# A nanobody on a NIPSNAP family protein: a case study in side-chain replacement

The target is a NIPSNAP family protein from the Terrabacteria group, and the sequence shown may be only one domain of it. The binder is a nanobody, a single antibody domain that reaches its target mainly through three loops, CDR1, CDR2 and CDR3. All structures and binding effects described here were computed, not measured. Residues are numbered sequentially along each chain.

Target sequence: MLYELRVYEILPGRMPAMLARLERASEVFRQHGFDIAGVWTEVVDGNPRLIYINVYESLEAQQRQWEAFAQDPAWAAIEADSEEDGPIVAGVTSTFMDPAYFSPLK

Starting nanobody: QVQLQESGGGLVQPGGSLRLSCAASGFTSGVKKYRWYRQAPGEEREFVAFIRVKTGSTNYADSVKGRFTISRDNGKNTLYLQMNSLKPEDTAVYFCVAIDFQEGHSWGQGTQVTVSS

Co-folded model of the target and the binder:
Amino acid sequence: MLYELRVYEILPGRMPAMLARLERASEVFRQHGFDIAGVWTEVVDGNPRLIYINVYESLEAQQRQWEAFAQDPAWAAIEADSEEDGPIVAGVTSTFMDPAYFSPLK
Amino acid sequence: QVQLQESGGGLVQPGGSLRLSCAASGFTSGVKKYRWYRQAPGEEREFVAFIRVKTGSTNYADSVKGRFTISRDNGKNTLYLQMNSLKPEDTAVYFCVAIDFQEGHSWGQGTQVTVSS
């Protein structure tokens, strides 16, 4: 399985909006075949970050799933509602990872 | 994947105007939103404005509403920020940002705006 580490840089004061948006979007993610291994938050030097790990069958699957999700009107509505008071995310980094042989996630 | 180049920054007196430009090149067909951010020395990045590619809809930070206007020229892949009634508080490096359908952010290098008498 292919693993993707996604790290979201969150604008000051916007973490509650980010968590609410992701909770609402969880069904839309599931409908598009996203397999989310976990979702975490942290604060690094006062900067809030949200981290989650996605699991895919392949890089081609990752690209297809994101393209379909991005075009879903249900996601568009959730995104628009959550950003009524401005943006939430300042940046996203993505790292693809292979599991170690002893990892409980393989 | 998307390359952005800002221009139009400079020194201006309080109450003056500037128009910033941001030329987008590369994989622009995957971009769903463009944004302007700014960052003053010692401060965190601050949202200024965004425009959605598909609808043309816009949004502004409260600190700039009524003074700044974001716009785009679809034919030239150029993003603009018209800044009127400038205040010393508007002094910052201004960045344009392209946001793709996977929420990937591509940043320009920034352009300095200085509002001072």
């Amino acid at each position: 399985m292919l693993y993707e580490l996604r790290v979201y840089e969150i604008l000051p004061g916007r973490m509650p909006a980010m968590l609410a948006r992701l909770e609402r979007a969880s069904e839309v993610f599931r409908q598009h075949g996203f397999d989310i291994a976990g979702v975490w938050t942290e604060v690094v030097d006062g900067n809030p970050r949200l981290i989650y790990i996605n699991v895919y069958e392949s890089l081609e699957a990752q690209q297809r799933q994101w393209e379909a999700f991005a075009q879903d009107p249900a996601w568009a509505a959730i995104e628009a509602d959550s950003e009524e008071d401005g943006p939430i995310v300042a940046g996203v980094t993505s790292t693809f990872m292979d599991p170690a042989y002893f990892s409980p996630l393989k | 994947q998307v390359q952005l180049q800002e221009s139009g920054g400079g020194l201006v007196q309080p109450g003056g105007s500037l128009r910033l430009s941001c030329a987008a090149s590369g994989f622009t067909s995957g971009v769903k939103k463009y944004r302007w951010y700014r960052q003053a020395p010692g401060e965190e990045r601050e949202f200024v404005a965004f425009i959605r590619v598909k609808t043309g809809s816009t949004n502004y930070a409260d600190s700039v509403k009524g003074r700044f206007t974001i716009s785009r020229d679809n034919g030239k892949n150029t993003l603009y920020l018209q800044m009127n009634s400038l205040k010393p508080e508007d002094t910052a490096v201004y960045f344009c940002v392209a946001i793709d359908f996977q929420e990937g952010h591509s940043w320009g290098q920034g352009t300095q705006v200085t509002v001072s008498s």

In its modelled pose, the starting nanobody lay across a site built from helix, strand and loop. CDR1 was strongly basic and faced target acids: Lys32 formed a salt bridge with Glu79, Lys33 with Glu79 and Glu83, and Arg35 with Glu83. Arg35 also packed on Pro87 and hydrogen-bonded to the backbone of Val89. In CDR2, Asn59 hydrogen-bonded to the backbone of Glu84. In CDR3, Phe101 packed on Ala70, and Gln102 packed on Trp66 while bonding to Arg6 through its backbone and to Gln62 through its side chain. Glu103 met Tyr8 and Arg21, and His105 lay along Val89, Ala90 and Gly91. Framework residues Tyr37 and Phe47 added contacts with Leu11 and Pro87.

Each variant below is compared with the parent, meaning the best-ranked design at that point.

## 1. Lysine 32 to glutamate

Replacing lysine 32 in CDR1 with glutamate was predicted to be tolerated: the variant ranked about level with the starting design, which stayed the parent. The lysine's salt bridge with the target's Glu79 disappeared, and the new side chain made only marginal contact with Ala70. Lys33 also lost its salt bridge with Glu83, and Asn59 its bond to the backbone of Glu84. An acid facing Glu79 would be expected to cost something, so the contacts do not explain the level ranking.

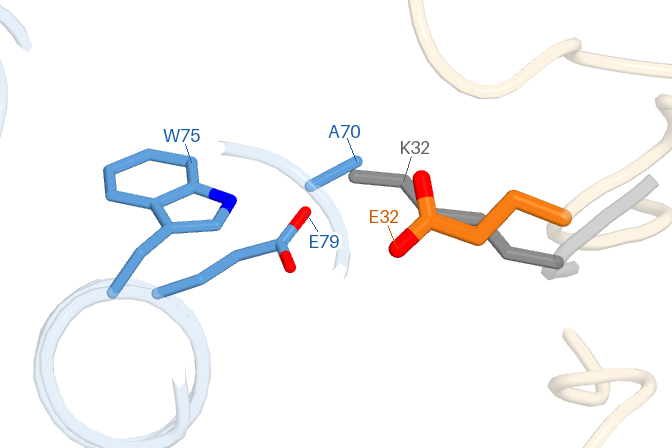
Lysine 32 to glutamate, with the old side chain in gray, the new one in orange and target residues Ala70, Trp75 and Glu79 in blue. Only one of the repeated predictions is pictured each time, with dashes for its possible hydrogen bonds; some don't hold up in repeat predictions, and the text doesn't count them.

## 2. Glutamine 102 to glutamate

Glutamine 102, in CDR3, was replaced with glutamate, and the variant ranked lower. In the parent this glutamine packed on the target's Trp66, with its backbone bonded to Arg6 and its side chain to Gln62. The variant's pose was too uncertain for its contacts to be read. The replacement is almost the same size but adds a negative charge, which may be what suited this spot poorly. The parent was unchanged.

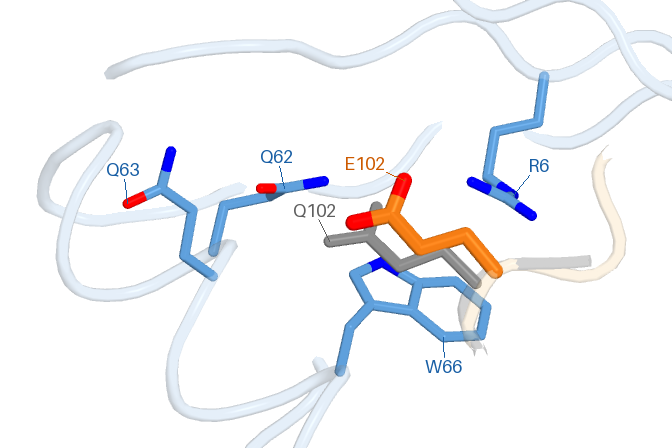
Glutamine 102 to glutamate, beside target residues Arg6, Gln62, Gln63 and Trp66.

## 3. Asparagine 59 to aspartate

The replacement of asparagine 59 with aspartate, in CDR2, was predicted to be damaging. The asparagine side chain had hydrogen-bonded to the backbone of the target's Glu84; the aspartate variant gave no reliable pose. This stretch of the target is rich in acids, with Glu83, Glu84 and Asp85 in a row, so repulsion of a new negative charge is a likely reason. The starting design remained the parent.

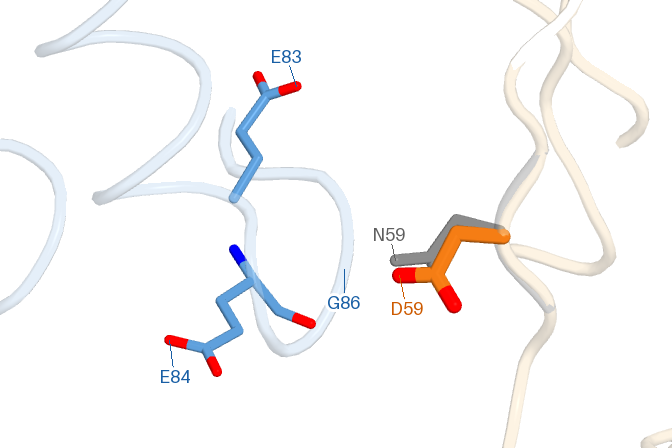
Asparagine 59 to aspartate, with the variant laid onto the earlier design's pose, near target residues Glu83, Glu84 and Gly86.

## 4. Glycine 104 to phenylalanine

Glycine 104, in CDR3, became phenylalanine, and this was predicted to be strongly advantageous: the variant ranked far higher and became the new parent. Glycine has no side chain and had made no lasting contact with the target. Phenylalanine packed on Val92, Thr93 and Ser94, residues of a target strand. The gain probably came from the large nonpolar surface that the ring brought to a place previously left empty.

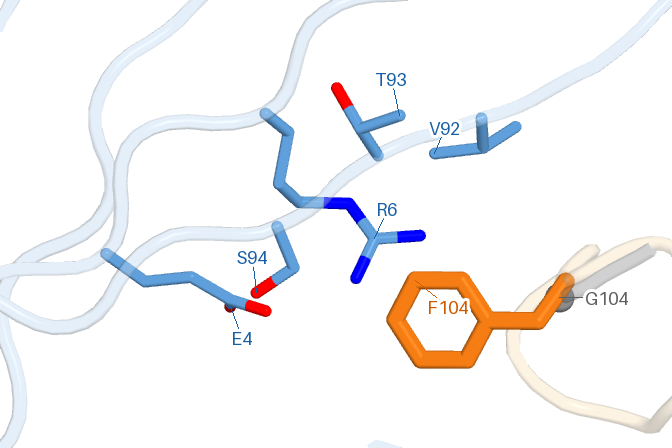
Glycine 104 to phenylalanine, with target residues Glu4, Arg6, Val92, Thr93 and Ser94.

## 5. Phenylalanine 104 to valine

With phenylalanine 104 now in the parent, this variant replaced it with valine and ranked far lower. The ring's packing on Val92, Thr93 and Ser94 could not be compared with anything equivalent, because the valine variant settled into no dependable pose. Valine is also nonpolar but much smaller, which suggests that size or aromatic character matters here, not just greasiness. Phenylalanine was kept.

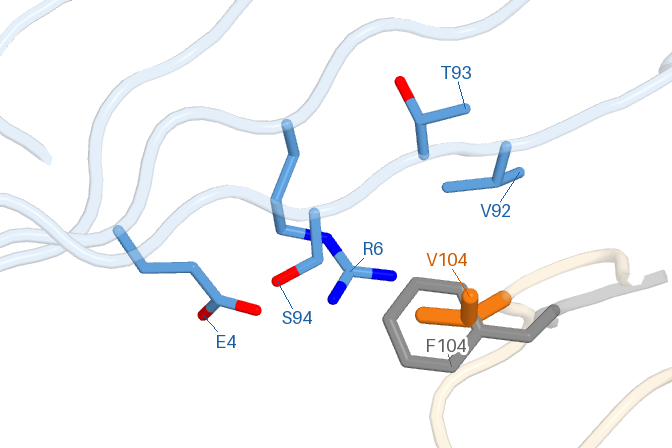
Phenylalanine 104 to valine, with target residues Glu4, Arg6, Val92, Thr93 and Ser94.

## 6. Lysine 32 to serine

Serine in place of lysine 32 was predicted to be damaging, and the parent stood. The lysine's salt bridge with Glu79 vanished, and the short serine found no lasting partner on the target. Other contacts went too: Arg35 lost its bond to the backbone of Val89, and Arg52, in CDR2, lost both its packing on Ala80 and its salt bridge with Glu83. Loss of a long, positive side chain opposite an acid probably contributed. Glutamate had been tolerated here, but in the earlier parent with glycine 104.

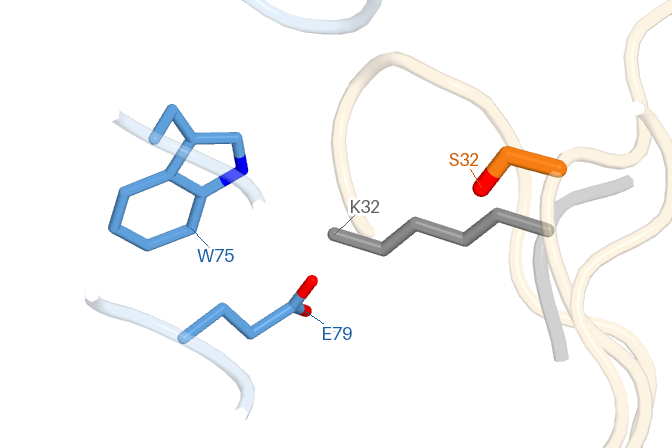
Lysine 32 to serine, facing target residues Trp75 and Glu79.

## 7. Lysine 33 to tyrosine

Lysine 33, the next residue along CDR1, was replaced with tyrosine, and the variant ranked lower than the parent. The lysine had formed salt bridges with the target's Glu79 and Glu83, though it also sat near the like-charged Arg21. Tyrosine kept only a hydrogen bond to Glu79. The same Arg35 and Arg52 contacts were lost as with serine 32. A neutral side chain giving up two salt bridges is a plausible cause, and the parent retained its lysine.

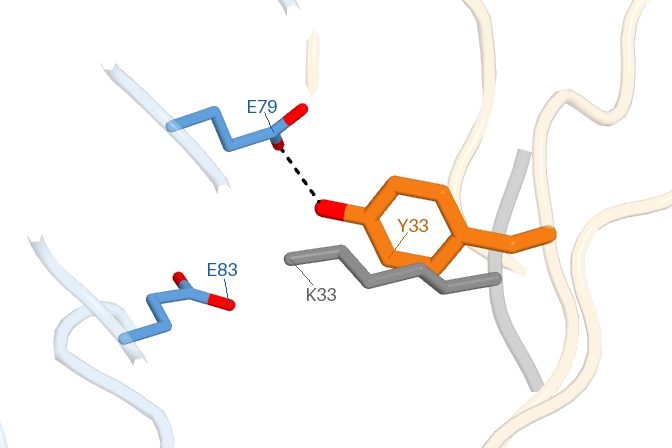
Lysine 33 to tyrosine, with target residues Glu79 and Glu83.

## 8. Lysine 32 to tyrosine

Tyrosine was also tried at position 32, where it too was predicted to be damaging. It exchanged the lysine's salt bridge with Glu79 for a hydrogen bond to the same residue. Phe101 gained packing on the target's Gln71, but Arg35 again lost its bond to the Val89 backbone, and Arg52 its contacts with Ala80 and Glu83. The neutral ring may simply have answered Glu79's charge less well. Lysine 32 remained in the parent.

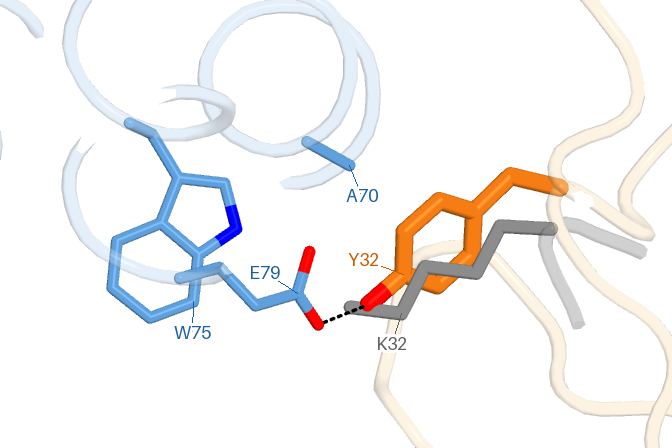
Lysine 32 to tyrosine, near target residues Ala70, Trp75 and Glu79.

## 9. Glutamate 103 to tyrosine

Replacing glutamate 103, in CDR3, with tyrosine gave a variant that ranked lower. The glutamate had packed on and hydrogen-bonded to the target's Tyr8 and formed a salt bridge with Arg21, despite lying close to the like-charged Glu79. Tyrosine made many new contacts, packing on Trp75, Glu79, Val89 and Val92 and bonding to Glu79. Yet Arg21 lost its acidic partner, Arg52 its salt bridge with Glu79, and His105 its contacts with Val89. Extra packing apparently did not repay the lost charge pairing, and the parent was kept.

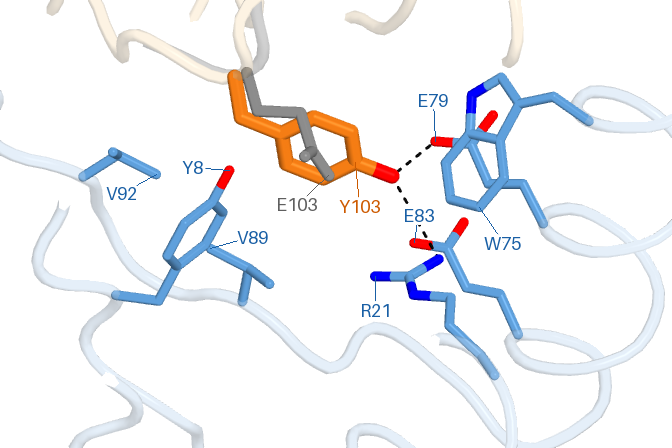
Glutamate 103 to tyrosine, with target residues Tyr8, Arg21, Trp75, Glu79, Glu83, Val89 and Val92.

## 10. Lysine 33 to glutamine

Glutamine at position 33 was predicted to be strongly advantageous, and the variant, ranking far higher, became the new parent. It gave up the lysine's salt bridges with Glu79 and Glu83 for a single hydrogen bond to Glu83. Elsewhere, Phe50 in CDR2 gained packing on Gly86 and the Gln102 side chain a bond to Arg6, while Glu103 lost its bond to Tyr8. Removing a positive charge from beside Arg21 may have helped, but tyrosine removed it too and ranked lower, so a compact polar side chain seems to matter as well.

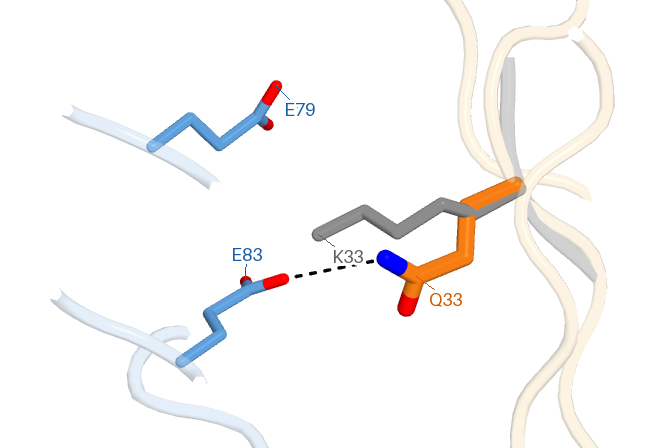
Lysine 33 to glutamine, with target residues Glu79 and Glu83.

## 11. Glutamine 102 to leucine

With glutamine 33 in place, glutamine 102 was replaced with leucine, which was predicted to be severely damaging. The backbone bond to Arg6 and the packing on Trp66 both survived. What went were the side chain's hydrogen bonds to Arg6 and Gln62, which a nonpolar leucine cannot make. Glu103 moved its salt bridge from Arg21 to Arg6 and regained its bond to Tyr8, while Phe101 lost its packing on Ala70. The parent kept its glutamine.

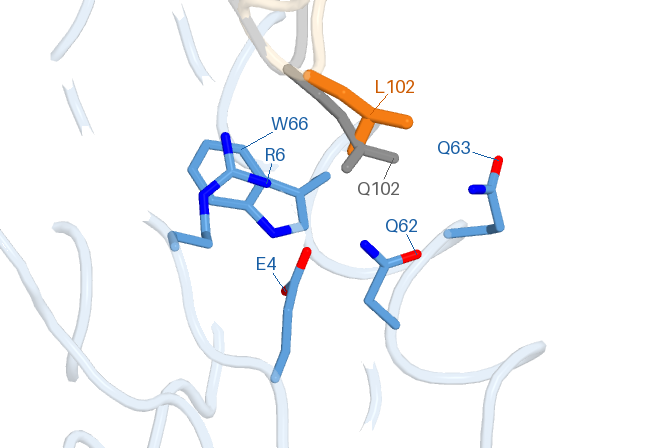
Glutamine 102 to leucine, with target residues Glu4, Arg6, Gln62, Gln63 and Trp66.

## 12. Phenylalanine 50 to tyrosine

Phenylalanine 50, in CDR2, was replaced with tyrosine, and the variant ranked far lower. The parent's ring packed on the target's Glu83, Gly86 and Pro87. Tyrosine still packed on Gly86 and Pro87 and even bonded to the backbone of Glu83. These contacts do not account for so large a drop; the added polar hydroxyl may have been unwelcome in a nonpolar contact. Phenylalanine stayed.

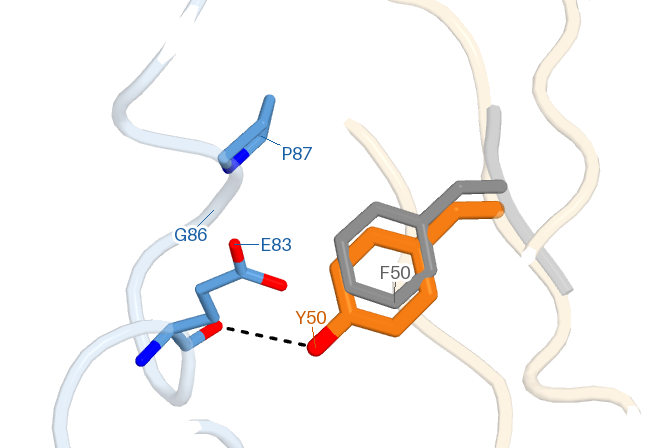
Phenylalanine 50 to tyrosine, against target residues Glu83, Gly86 and Pro87.

## 13. Lysine 54 to histidine

Exchanging lysine 54, also in CDR2, for histidine was predicted to be tolerated, with a ranking about equal to the parent's. The lysine had made only slight contact with the target's Gln71, and histidine made none that lasted. A side chain with so little to do had little to lose. The parent was left as it was.

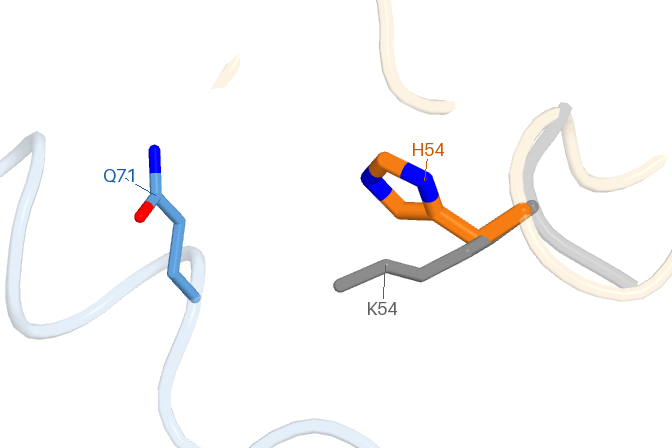
Lysine 54 to histidine, near target residue Gln71.

## 14. Phenylalanine 50 to leucine

Leucine at position 50 was predicted to be damaging. It touched Glu83 only lightly and no longer packed on Gly86 or Pro87. Phe101 lost packing on Trp66 and Glu67, and the Gln102 side chain its bond to Arg6, though Glu103 gained one to Tyr8. Leucine is nonpolar but smaller than phenylalanine and has no ring, so it probably covered this surface less fully. The parent was unchanged.

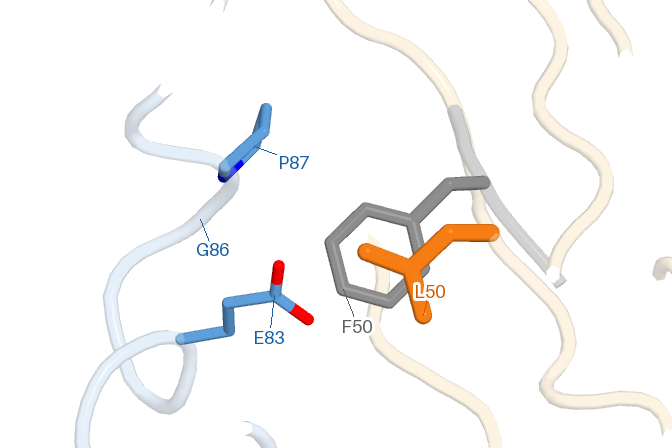
Phenylalanine 50 to leucine, against target residues Glu83, Gly86 and Pro87.

## 15. Glutamine 102 to arginine

Glutamine 102 was next replaced with arginine, and the variant ranked lower. As with leucine, the backbone bond to Arg6 and the packing on Trp66 persisted, while the side chain's bonds to Arg6 and Gln62 were lost. Glu103 gained a bond to Tyr8. Bringing a positive charge toward the target's own Arg6 is a likely drawback. Glutamine was retained in the parent.

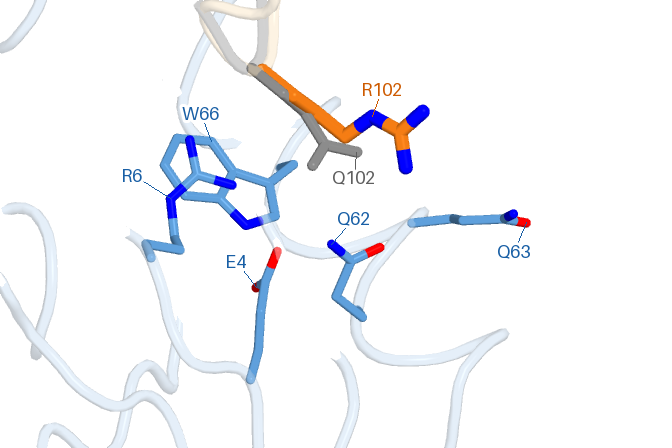
Glutamine 102 to arginine, with target residues Glu4, Arg6, Gln62, Gln63 and Trp66.

## 16. Phenylalanine 50 to asparagine

Asparagine in place of phenylalanine 50 was predicted to be severely damaging. All the ring's packing on Glu83, Gly86 and Pro87 was lost, with no lasting contact in return. Gln33 also lost its bond to Glu83, and the Gln102 side chain its bond to Arg6, against one gained between Glu103 and Tyr8. A small polar group is a poor substitute for a nonpolar ring, which probably explains much of the fall. The parent held.

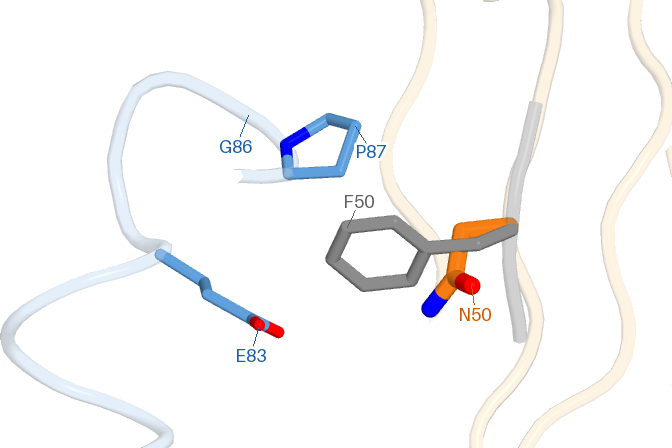
Phenylalanine 50 to asparagine, against target residues Glu83, Gly86 and Pro87.

## 17. Arginine 52 to serine

Arginine 52, in CDR2, was replaced with serine, and the variant ranked lower. The arginine had packed on the target's Ala80 and formed a salt bridge with Glu83. Serine, short and uncharged, held on to neither, and Arg35 lost its own salt bridge with Glu83. The loss of positive charge opposite this acid is the likely reason. Arginine stayed in the parent.

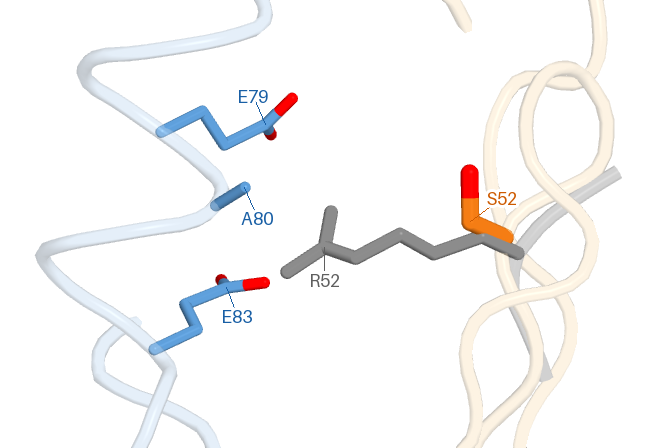
Arginine 52 to serine, with target residues Glu79, Ala80 and Glu83.

## 18. Arginine 52 to histidine

Histidine at the same position was also predicted to be damaging. It did better than serine at keeping contacts, packing on Glu79 and hydrogen-bonding to Glu83, but the salt bridge and the packing on Ala80 were gone. Histidine is shorter than arginine and less reliably charged, so it probably made a weaker partner for Glu83. The parent again stood.

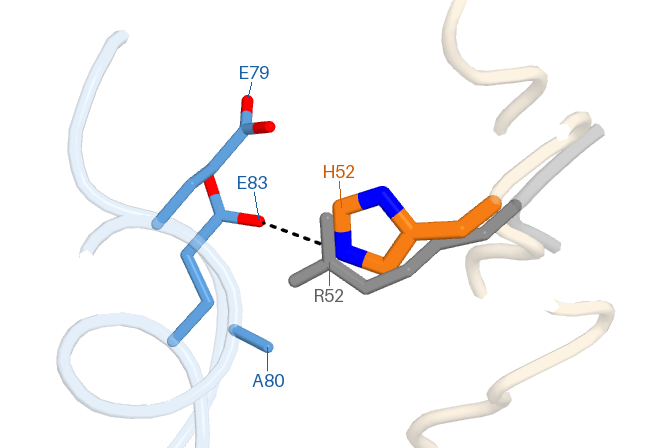
Arginine 52 to histidine, with target residues Glu79, Ala80 and Glu83.

## 19. Phenylalanine 50 to serine

Serine in place of phenylalanine 50 ranked far lower than the parent. The packing on Glu83, Gly86 and Pro87 vanished, and serine formed no lasting contact. Gln33 lost its bond to Glu83, Arg52 its packing on Ala80, and Asn59 its bond to the backbone of Glu84. Serine is too small and polar to replace the ring's nonpolar surface, the probable root of the decline. The parent was not altered.

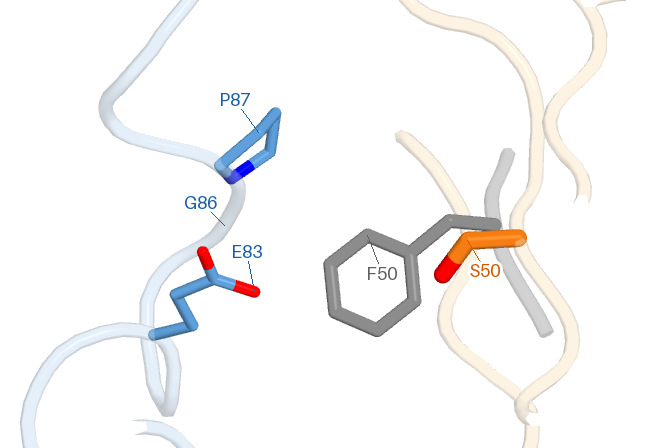
Phenylalanine 50 to serine, against target residues Glu83, Gly86 and Pro87.

## The best design

The best-ranked design was the parent from variant 10. It differed from the starting nanobody by two replacements, glycine 104 to phenylalanine and lysine 33 to glutamine, and was predicted to be far better than the start.

Final nanobody: QVQLQESGGGLVQPGGSLRLSCAASGFTSGVKQYRWYRQAPGEEREFVAFIRVKTGSTNYADSVKGRFTISRDNGKNTLYLQMNSLKPEDTAVYFCVAIDFQEFHSWGQGTQVTVSS

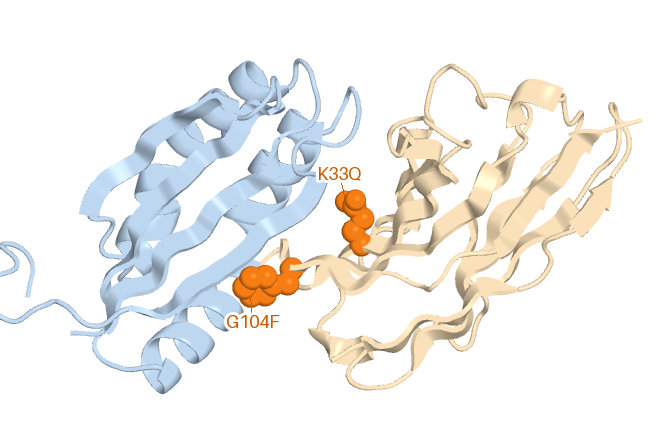
The whole final complex, with the target in pale blue, the binder in pale orange and the side chains that differ from the start, Phe104 and Gln33, as orange spheres.

## What this target wants from a binder

The predictions favored large aromatic side chains at two places. Position 104 called for phenylalanine against the strand residues Val92 to Ser94; glycine and valine both ranked far lower. Position 50 called for phenylalanine against Glu83, Gly86 and Pro87, where leucine ranked lower and tyrosine, asparagine and serine far lower.

Around the target's acids, they favored positive charge, but selectively. Arginine 52, facing Glu83, outranked serine and histidine. Lysine 32, facing Glu79, outranked serine and tyrosine, although glutamate had ranked level with it in the starting design, so that preference is less certain. At position 33, near both acids and Arg21, neutral glutamine outranked lysine, while tyrosine ranked below it.

In CDR3, glutamine was favored at position 102, where its side chain could bond to Arg6 and Gln62 beside Trp66; glutamate, arginine and leucine all ranked lower. Glutamate was favored over tyrosine at 103, where it pairs with Arg21. Asparagine was favored over aspartate at 59, beside the acidic stretch from Glu83 to Asp85. Position 54 appeared free to vary, at least between lysine and histidine.

The predictions therefore advise against shrinking or adding polarity to the two phenylalanines, placing new acids near residues 83 to 85, and trading the glutamine at 102 for a charged or purely nonpolar side chain. Whether any of these designs binds in reality remains unknown.